Mutations in a minibinder against a Penicillium AA1-like domain-containing protein

The binder covers a surface of β-strands and adjoining loops on its target, an AA1-like domain-containing protein from Penicillium. Small and polar side chains make up much of this surface, interspersed with aromatic and acidic ones.

Target sequence: MKTAVLATSILAAAATALAVPSNYNSKRTDLRPLAILDLAGSTYSQTPPTSQVISLTINDPNTGLPSTTNATDCNAAWSFGEPGSEKFPCDDPSYTISFPDGLFNLENFTLEVTRADGAQSGTAQVSGVDWGCAKHDGYPEETCGWVGVLQVPLH

Starting binder, 81 residues: DEEKLIKIAQAALIAIHKAYMKALRKGKPPVVEAIFIEEGDNLIVKVYAYGEDGKPIPEVEEIFKEAMEKFEKKKKEILAQ

Here is the predicted structure of the unmutated complex.
């Protein structure tokens, strides 16, 4: 029933984040998923201690900003076993990435993304046919890349 | 300062990773060699990137040069803290 009233939520009182809230986003489940672009990972075993890097770009449709300016780059690096509960700030630090189940296997891990200084978050499993991984005889020793866009629902 | 060394190393690996992935996406998979030299609180990082035949590829050299310039800026910020 309330899905038919989604037009009224566009009108709902607060439409902009500046002064007119024309694109106001609630902290509820009606937020649109984050679009994760250029998700990639690599492992560097020749750099003691063994290290890993994850990079991605967040495109957030909930900001009310044009798609050309609503993106931020996120990068995280750690020595093997180090990422634990750490939240890695993106270039826009109101966004973070983290690895709630650790990252022991570059080919299969859980990615957590937050927005609005931690007010909303979402997770996605990074694995499977869309997560293309290759091993190399060099540096880095393994790289992975996500095919296309990874959508992360918020809550 | 161990914290500074760790931050510098992380910045270097991020730069190398992004350069590597950029070259790979352009269909020019590089062979990379990196050397890390600790000098007190500073970490000197030398990176060499070339084609699988061991010969330089100008576009790859440009990608890595730009990435290492960004790393050196970040390193100066870390050292100034």
């Amino acid at each position: 029933m309330k899905t038919a009233v989604l037009a009224t939520s566009i009108l709902a009182a607060a439409a902009t984040a500046l002064a007119v809230p024309s694109n106001y986003n609630s902290k509820r489940t009606d937020l649109r998923p984050l679009a994760i672009l250029d998700l990639a990972g690599s492992t560097y075993s020749q750099t003691p201690p063994t290290s890993q890097v994850i990079s991605l770009t967040i495109n957030d449709p909930n900001t009310g900003l044009p798609s050309t300016t609503n993106a931020t780059d996120c990068n995280a690096a750690w020595s093997f076993g180090e990422p634990g509960s750490e939240k890695f700030p993106c270039d826009d630090p109101s966004y973070t990435i983290s690895f709630p189940d650790g990252l022991f296997n570059l080919e299969n891990f859980t990615l957590e993304v937050t927005r609005a200084d931690g007010a909303q978050s979402g997770t996605a499993q990074v694995s499977g046919v869309d997560w293309g991984c290759a091993k190399h005889d060099g540096y880095p020793e393994e790289t992975c890349g996500w095919v296309g866009v990874l959508q992360v629902p918020l809550h | 300062d161990e914290e500074k060394l760790i931050k510098i190393a992380q910045a270097a690996l991020i730069a190398i990773h992004k350069a590597y992935m950029k070259a790979l996406r352009k269909g020019k998979p590089p062979v990379v060699e990196a050397i890390f030299i600790e000098e007190g609180d500073n970490l000197i990082v030398k990176v060499y990137a070339y084609g699988e035949d061991g010969k330089p590829i100008p576009e790859v050299e440009e990608i890595f040069k730009e990435a290492m310039e960004k790393f050196e800026k970040k390193k100066k910020e870390i050292l100034a803290q």

The binder's first helix lies across target strand residues including A40, Y44, V53 and A77, while a binder loop and the first strand meet target Y139 and T47. All structures and binding outcomes described here are computational predictions, not measurements. Each trial mutates the parent sequence, the best design so far, which is replaced only when predicted binding improves.

Trial 1. Incorporating Q10N is predicted to leave affinity about the same. Glutamine and the shorter asparagine both rest against target A77, so shortening this helix residue makes little difference to its contact. The parent sequence keeps Q10.

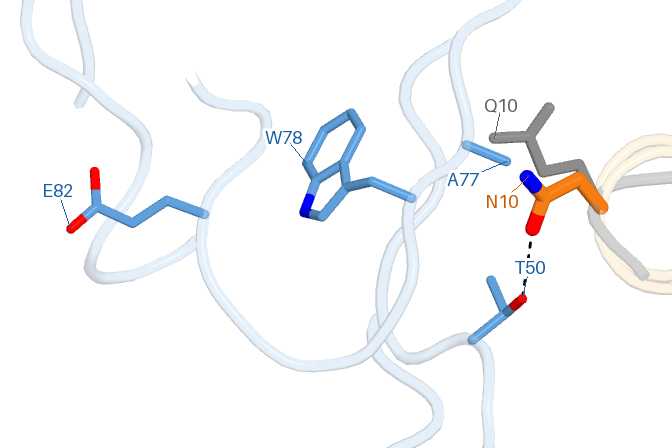
Q10N near target A77 and W78, with the old side chain in gray, the new one in orange and target residues in blue. Dashes in these pictures mark polar contacts in a single prediction; the text goes by what most predictions agree on, which may be fewer bonds.

Trial 2. Introducing H17N/K18S is predicted to lower binding sharply. Binder H17 touches target A40, G41, Y44 and V53 and hydrogen-bonds to S42 and S55. Asparagine bonds to S42 and Y44 but no longer reaches A40, G41 or S55. Binder S18 gives up the lysine's contact with target N75, and binder Q10 leaves target A77. The smaller side chains probably underfill the interface, although their effects cannot be separated.

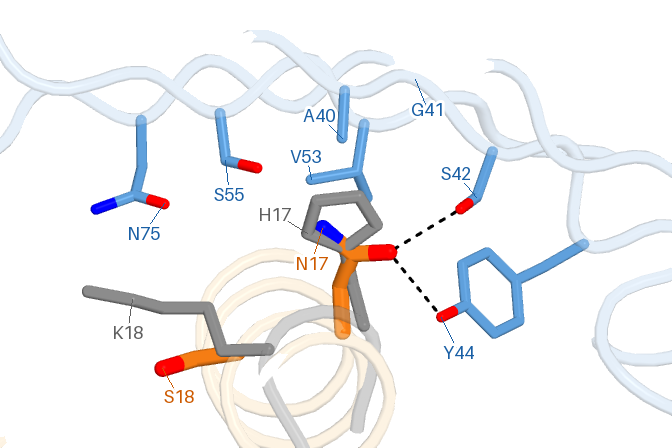
H17N/K18S beside target A40, S42, Y44, S55 and N75.

Trial 3. When H17L/M21N is introduced into the parent sequence, predicted binding is weakened. Binder L17 covers much of the histidine's site but cannot hydrogen-bond to the target serines. Binder N21 trades contact with target T143 for a bond to the D38 backbone. The binder also shifts, losing contacts with target Y44, Y139 and P140 while gaining others. The missing serine bonds are one plausible cause.

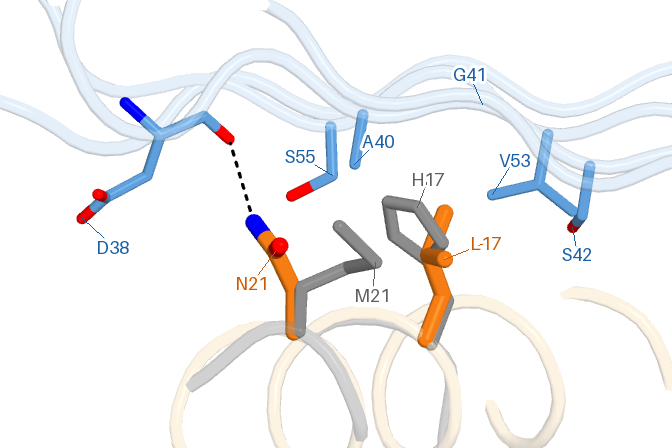
H17L/M21N near target D38, A40, S42 and S55, with the old binder superimposed on the new pose.

Trial 4. Incorporating Y20I/M21K is expected to make little difference to affinity. Both positions lose target T143, but binder I20 still meets target P140, and binder K21 lies against target A40 while hydrogen-bonding to S55 and the D38 backbone. These bonds may offset the lost packing in a shifted pose. Neither mutation is retained.

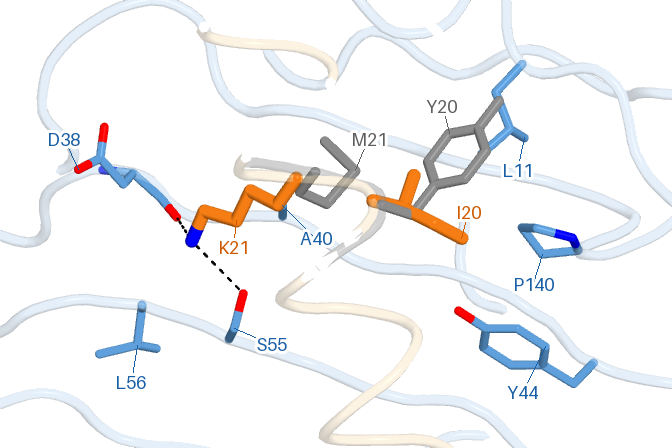
Y20I/M21K near target D38, A40, S55 and P140, with the old binder superimposed on the new pose.

Trial 5. Introducing Q10Y is predicted to raise binding to the target. Where glutamine touches only target A77, tyrosine extends to W78 and hydrogen-bonds to both the backbone and side chain of S79. A broad ring with a polar tip appears well suited to this stretch of strand. Q10Y enters the parent sequence.

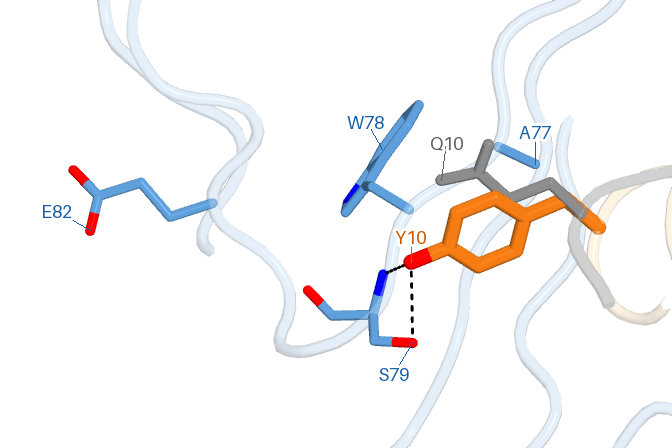
Q10Y beside target A77, W78 and S79.

Trial 6. When I14K is introduced, modelled binding is greatly weakened. Lysine keeps the isoleucine's contacts with target N75 and A77 and adds A76, but the parent's salt bridge between binder K18 and target D73 disappears. The added contact probably cannot repay the cost of placing a charge where a compact hydrophobic side chain sits.

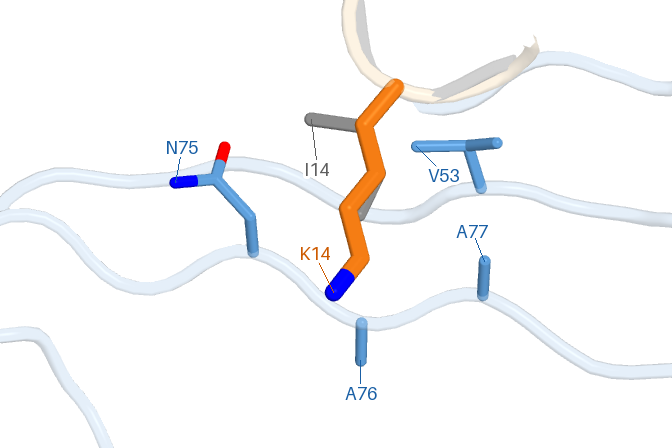
I14K beside target V53, N75, A76 and A77.

Trial 7. Incorporating A34W, in the binder's first strand, is predicted to reduce affinity. Alanine touches only target Y139, whereas tryptophan also reaches Y44 and T47. However, binder L13, I16 and R25 lose their packing against target Y44, Y139 and D38, respectively. The bulky ring seems to make its contacts at the helix's expense.

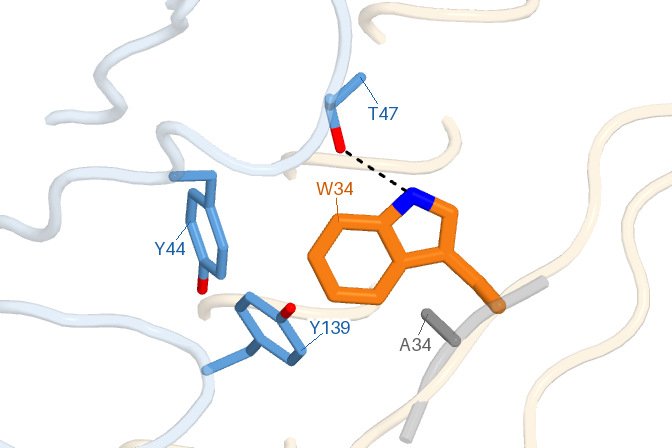
A34W among target Y44, T47 and Y139.

Trial 8. Introducing M21E is expected to lower binding. Glutamate keeps the methionine's contact with target A40 but loses T143. Lysine also loses T143 in trial 4, yet forms hydrogen bonds that glutamate does not. A negative charge near target D38 may be a further penalty.

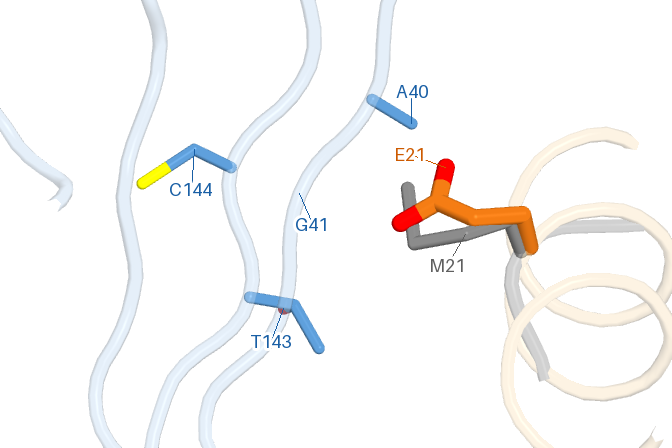
M21E beside target A40, G41, T143 and C144.

Trial 9. When Y10R/K18E is introduced, predicted binding is left essentially unchanged. Binder R10 gives up target W78 and S79 for a bond to the A77 backbone and salt bridges with E82 and E86. Binder E18 replaces the salt bridge to target D73 with a hydrogen bond to N75. The binder repositions, and gains and losses may roughly cancel. The parent sequence keeps Y10 and K18.

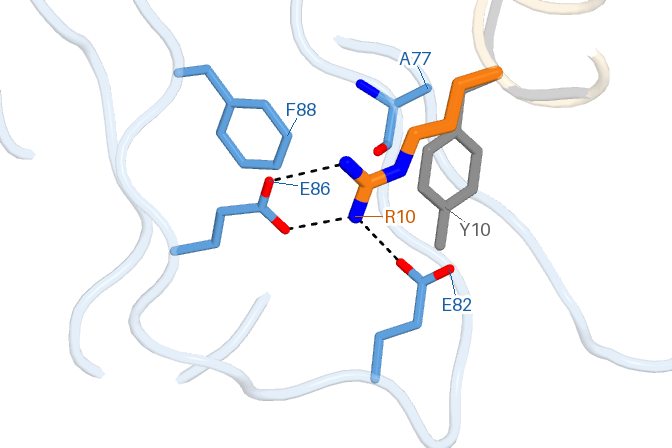
Y10R near target A77, E82 and E86, with the old binder superimposed on the new pose.

Trial 10. Incorporating I6T/M21F is predicted to boost affinity. Binder F21 keeps the methionine's contacts with target A40 and T143 and adds G41 and C144, as suits a flat ring lying over small residues. Binder R25 gains a salt bridge to target D38, although binder H17 loses some packing. Position 6 has no persistent target contact before or after, so F21 is the likelier contributor, but neither mutation is tested alone. Both enter the parent sequence.

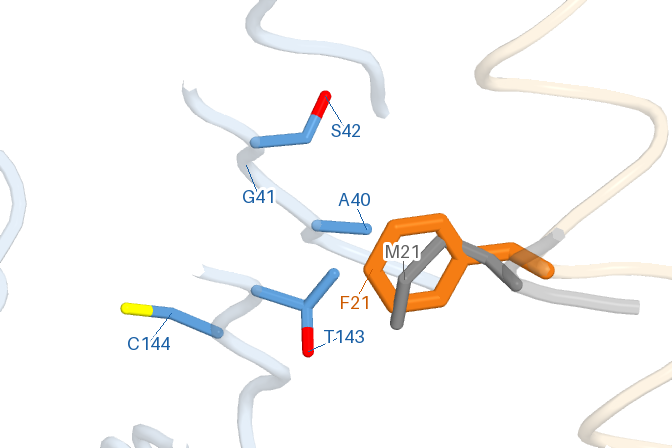
M21F beside target A40, G41, T143 and C144.

Trial 11. Introducing I14L/F21M is predicted to lower binding substantially. In the parent, binder I14 touches target V53, N75 and A77, of which leucine retains only N75. Restoring methionine at position 21 gives up target G41 and C144, and the salt bridges to target D38 and D73 also break. Both mutations preserve hydrophobicity, which suggests that shape matters at these sites.

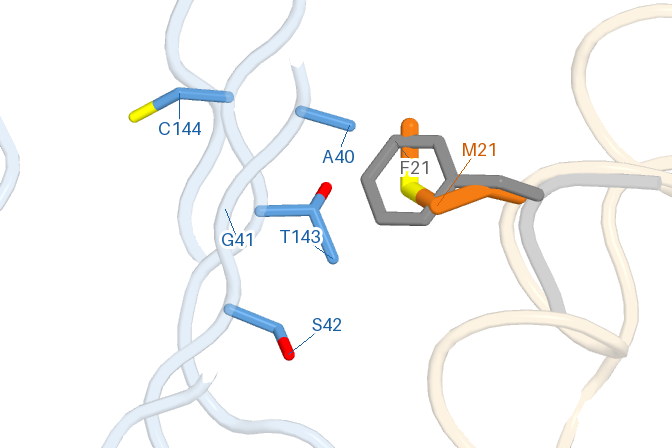
F21M beside target A40, G41, T143 and C144.

Trial 12. When L13I/Y20G is introduced, computed binding is greatly weakened. Isoleucine, like leucine, meets target Y44, but glycine loses the tyrosine's packing against target P140 and T143. The binder moves, separating its I14 from target V53 and its F21 from target G41. Glycine removes a supporting side chain and may destabilize the helix, though L13I could share the responsibility.

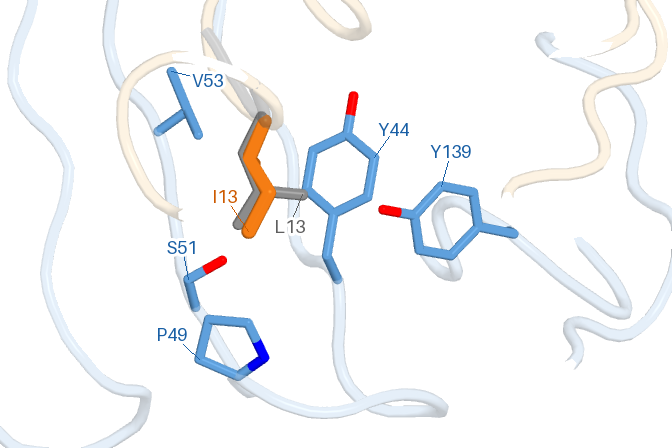
L13I near target Y44, S51 and V53, with the old binder superimposed on the new pose.

Trial 13. Incorporating Y10F/F21A is expected to reduce affinity sharply. Binder F10 still covers target A77 and W78 but lacks the hydroxyl to bond with S79. Binder A21 only grazes target A40, vacating the patch under the former ring, and binder R25 loses its bond to the target D38 backbone. Either mutation could account for much of the decline.

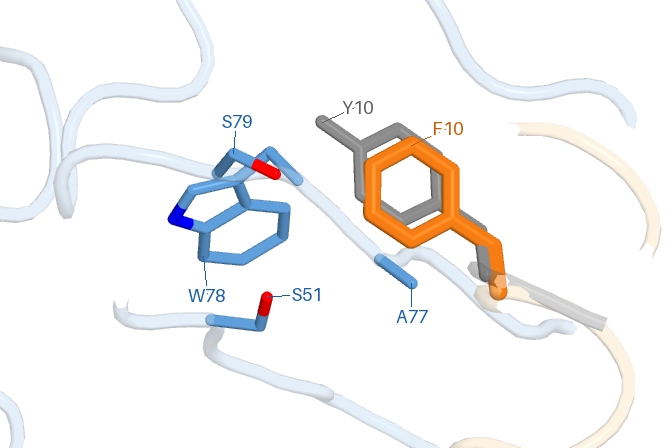
Y10F beside target A77, W78 and S79.

Trial 14. Introducing I14L/K18R is predicted to lower binding. Arginine preserves the salt bridge to target D73 and hydrogen-bonds to N75, while leucine again loses target V53 and A77. Together with trial 11, this suggests that the β-branched isoleucine fits these strands better than its isomer, although I14L is not isolated in either case.

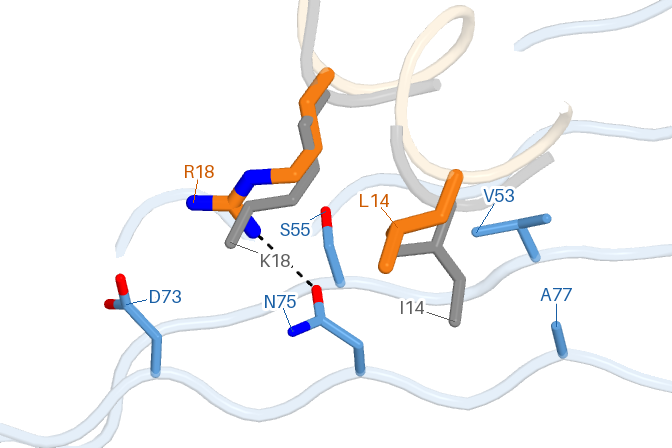
I14L/K18R beside target V53, D73, N75 and A77.

Trial 15. When L13V/I14H is introduced, modelled binding is greatly weakened. Valine maintains contact with target Y44. Histidine hydrogen-bonds to target N75 but loses V53 and A77, and binder K18 no longer pairs with target D73. A polar bond appears to be a poor substitute for the isoleucine's hydrophobic packing, though valine may also contribute.

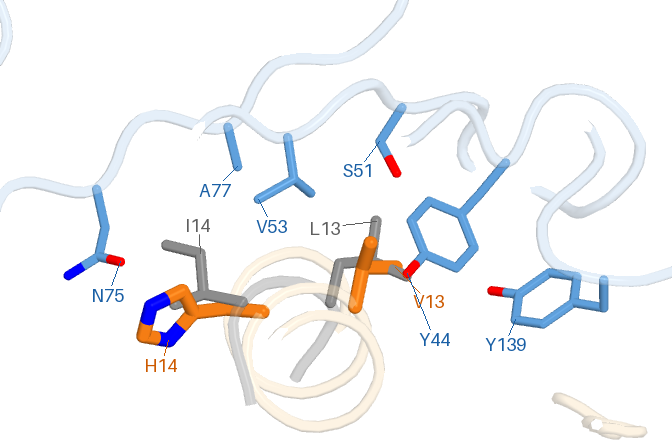
L13V/I14H beside target Y44, V53, N75 and A77.

Trial 16. Incorporating I16W/R25N is predicted to reduce affinity substantially. Binder I16 only brushes target Y44 and Y139, and tryptophan settles against Y139 while binder A34 loses that contact. Binder N25 gives up all of the arginine's interactions with target D38. Contacts with target V53 and D73 are lost as well. Crowding near Y139 and the missing charge pairs are both plausible causes.

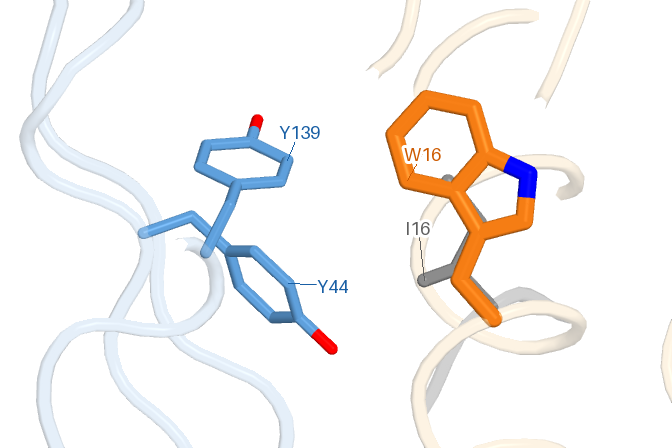
I16W beside target Y44 and Y139.

Trial 17. Introducing L13V alone is expected to lower binding. Valine keeps the leucine's contact with target Y44 and adds T47, S51 and V53, so the contacts do not explain the result. Valine's lower helix propensity is one possible cost.

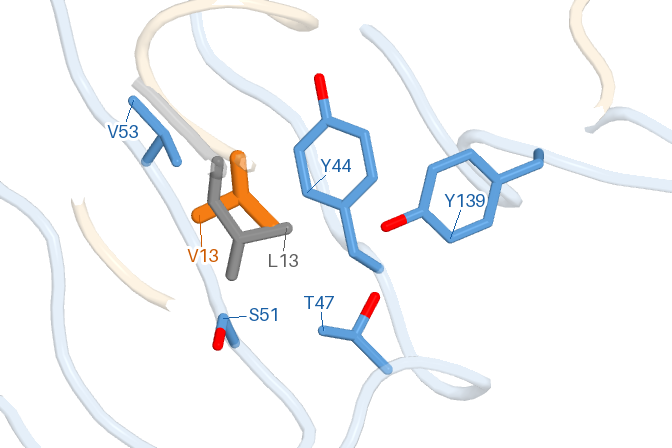
L13V among target Y44, T47, S51 and V53.

Trial 18. When L13V/E33P is introduced, predicted binding is improved. Binder V13 makes the same contacts as in trial 17, so the difference between these variants comes from E33P. Glutamate at this loop position has no lasting target contact, whereas proline lies against target Y139. Binder V32 exchanges its packing on Y139 for backbone hydrogen bonds to target Y44 and Y139, and binder A34 gains contact with Y44, although binder H17 and R25 each lose a hydrogen bond. Proline may hold the loop in a shape suited to backbone pairing. Both mutations are retained.

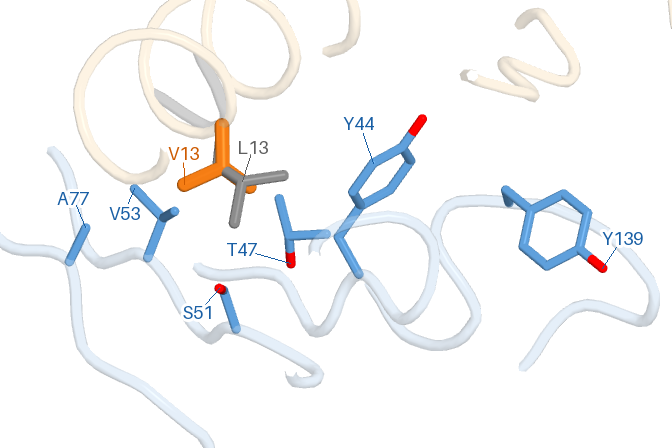
L13V among target Y44, T47, S51, V53 and Y139.

The best design is that of trial 18, which carries I6T/Q10Y/L13V/M21F/E33P. It is predicted to bind far better than the starting binder, and its interface is modelled with confidence.

Final sequence: DEEKLTKIAYAAVIAIHKAYFKALRKGKPPVVPAIFIEEGDNLIVKVYAYGEDGKPIPEVEEIFKEAMEKFEKKKKEILAQ

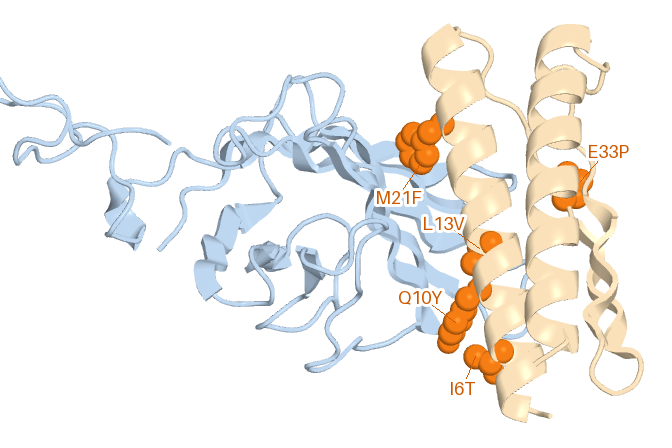
The final complex, with the target in pale blue, the binder in pale orange and side chains that differ from the start as orange spheres.

Against this target, the predictions favor a helix whose positions 10, 14, 17 and 21 carry the interface. They favor tyrosine at 10 to cover target A77 and W78 and bond to S79, isoleucine at 14 against target N75 and A77, histidine at 17 to bond to target S42 and S55, and phenylalanine at 21 over target A40, G41, T143 and C144. Support comes from basic residues at 18 and 25 near target D73 and D38, and from a sizeable side chain at 20 against target P140. In the binder loop, they favor proline at 33 beside target Y139, and valine at 13 appears in an improved design only alongside that proline.

The predictions disfavor lysine, histidine or leucine at binder position 14, asparagine or leucine at 17, glycine at 20, glutamate or alanine at 21, and tryptophan at 16 or 34. Of these, only I14K, M21E and A34W are tested singly, and the rest are inferred from paired mutations. Overall, they favor side chains that match the local shape and polarity of the target while leaving the helix well seated.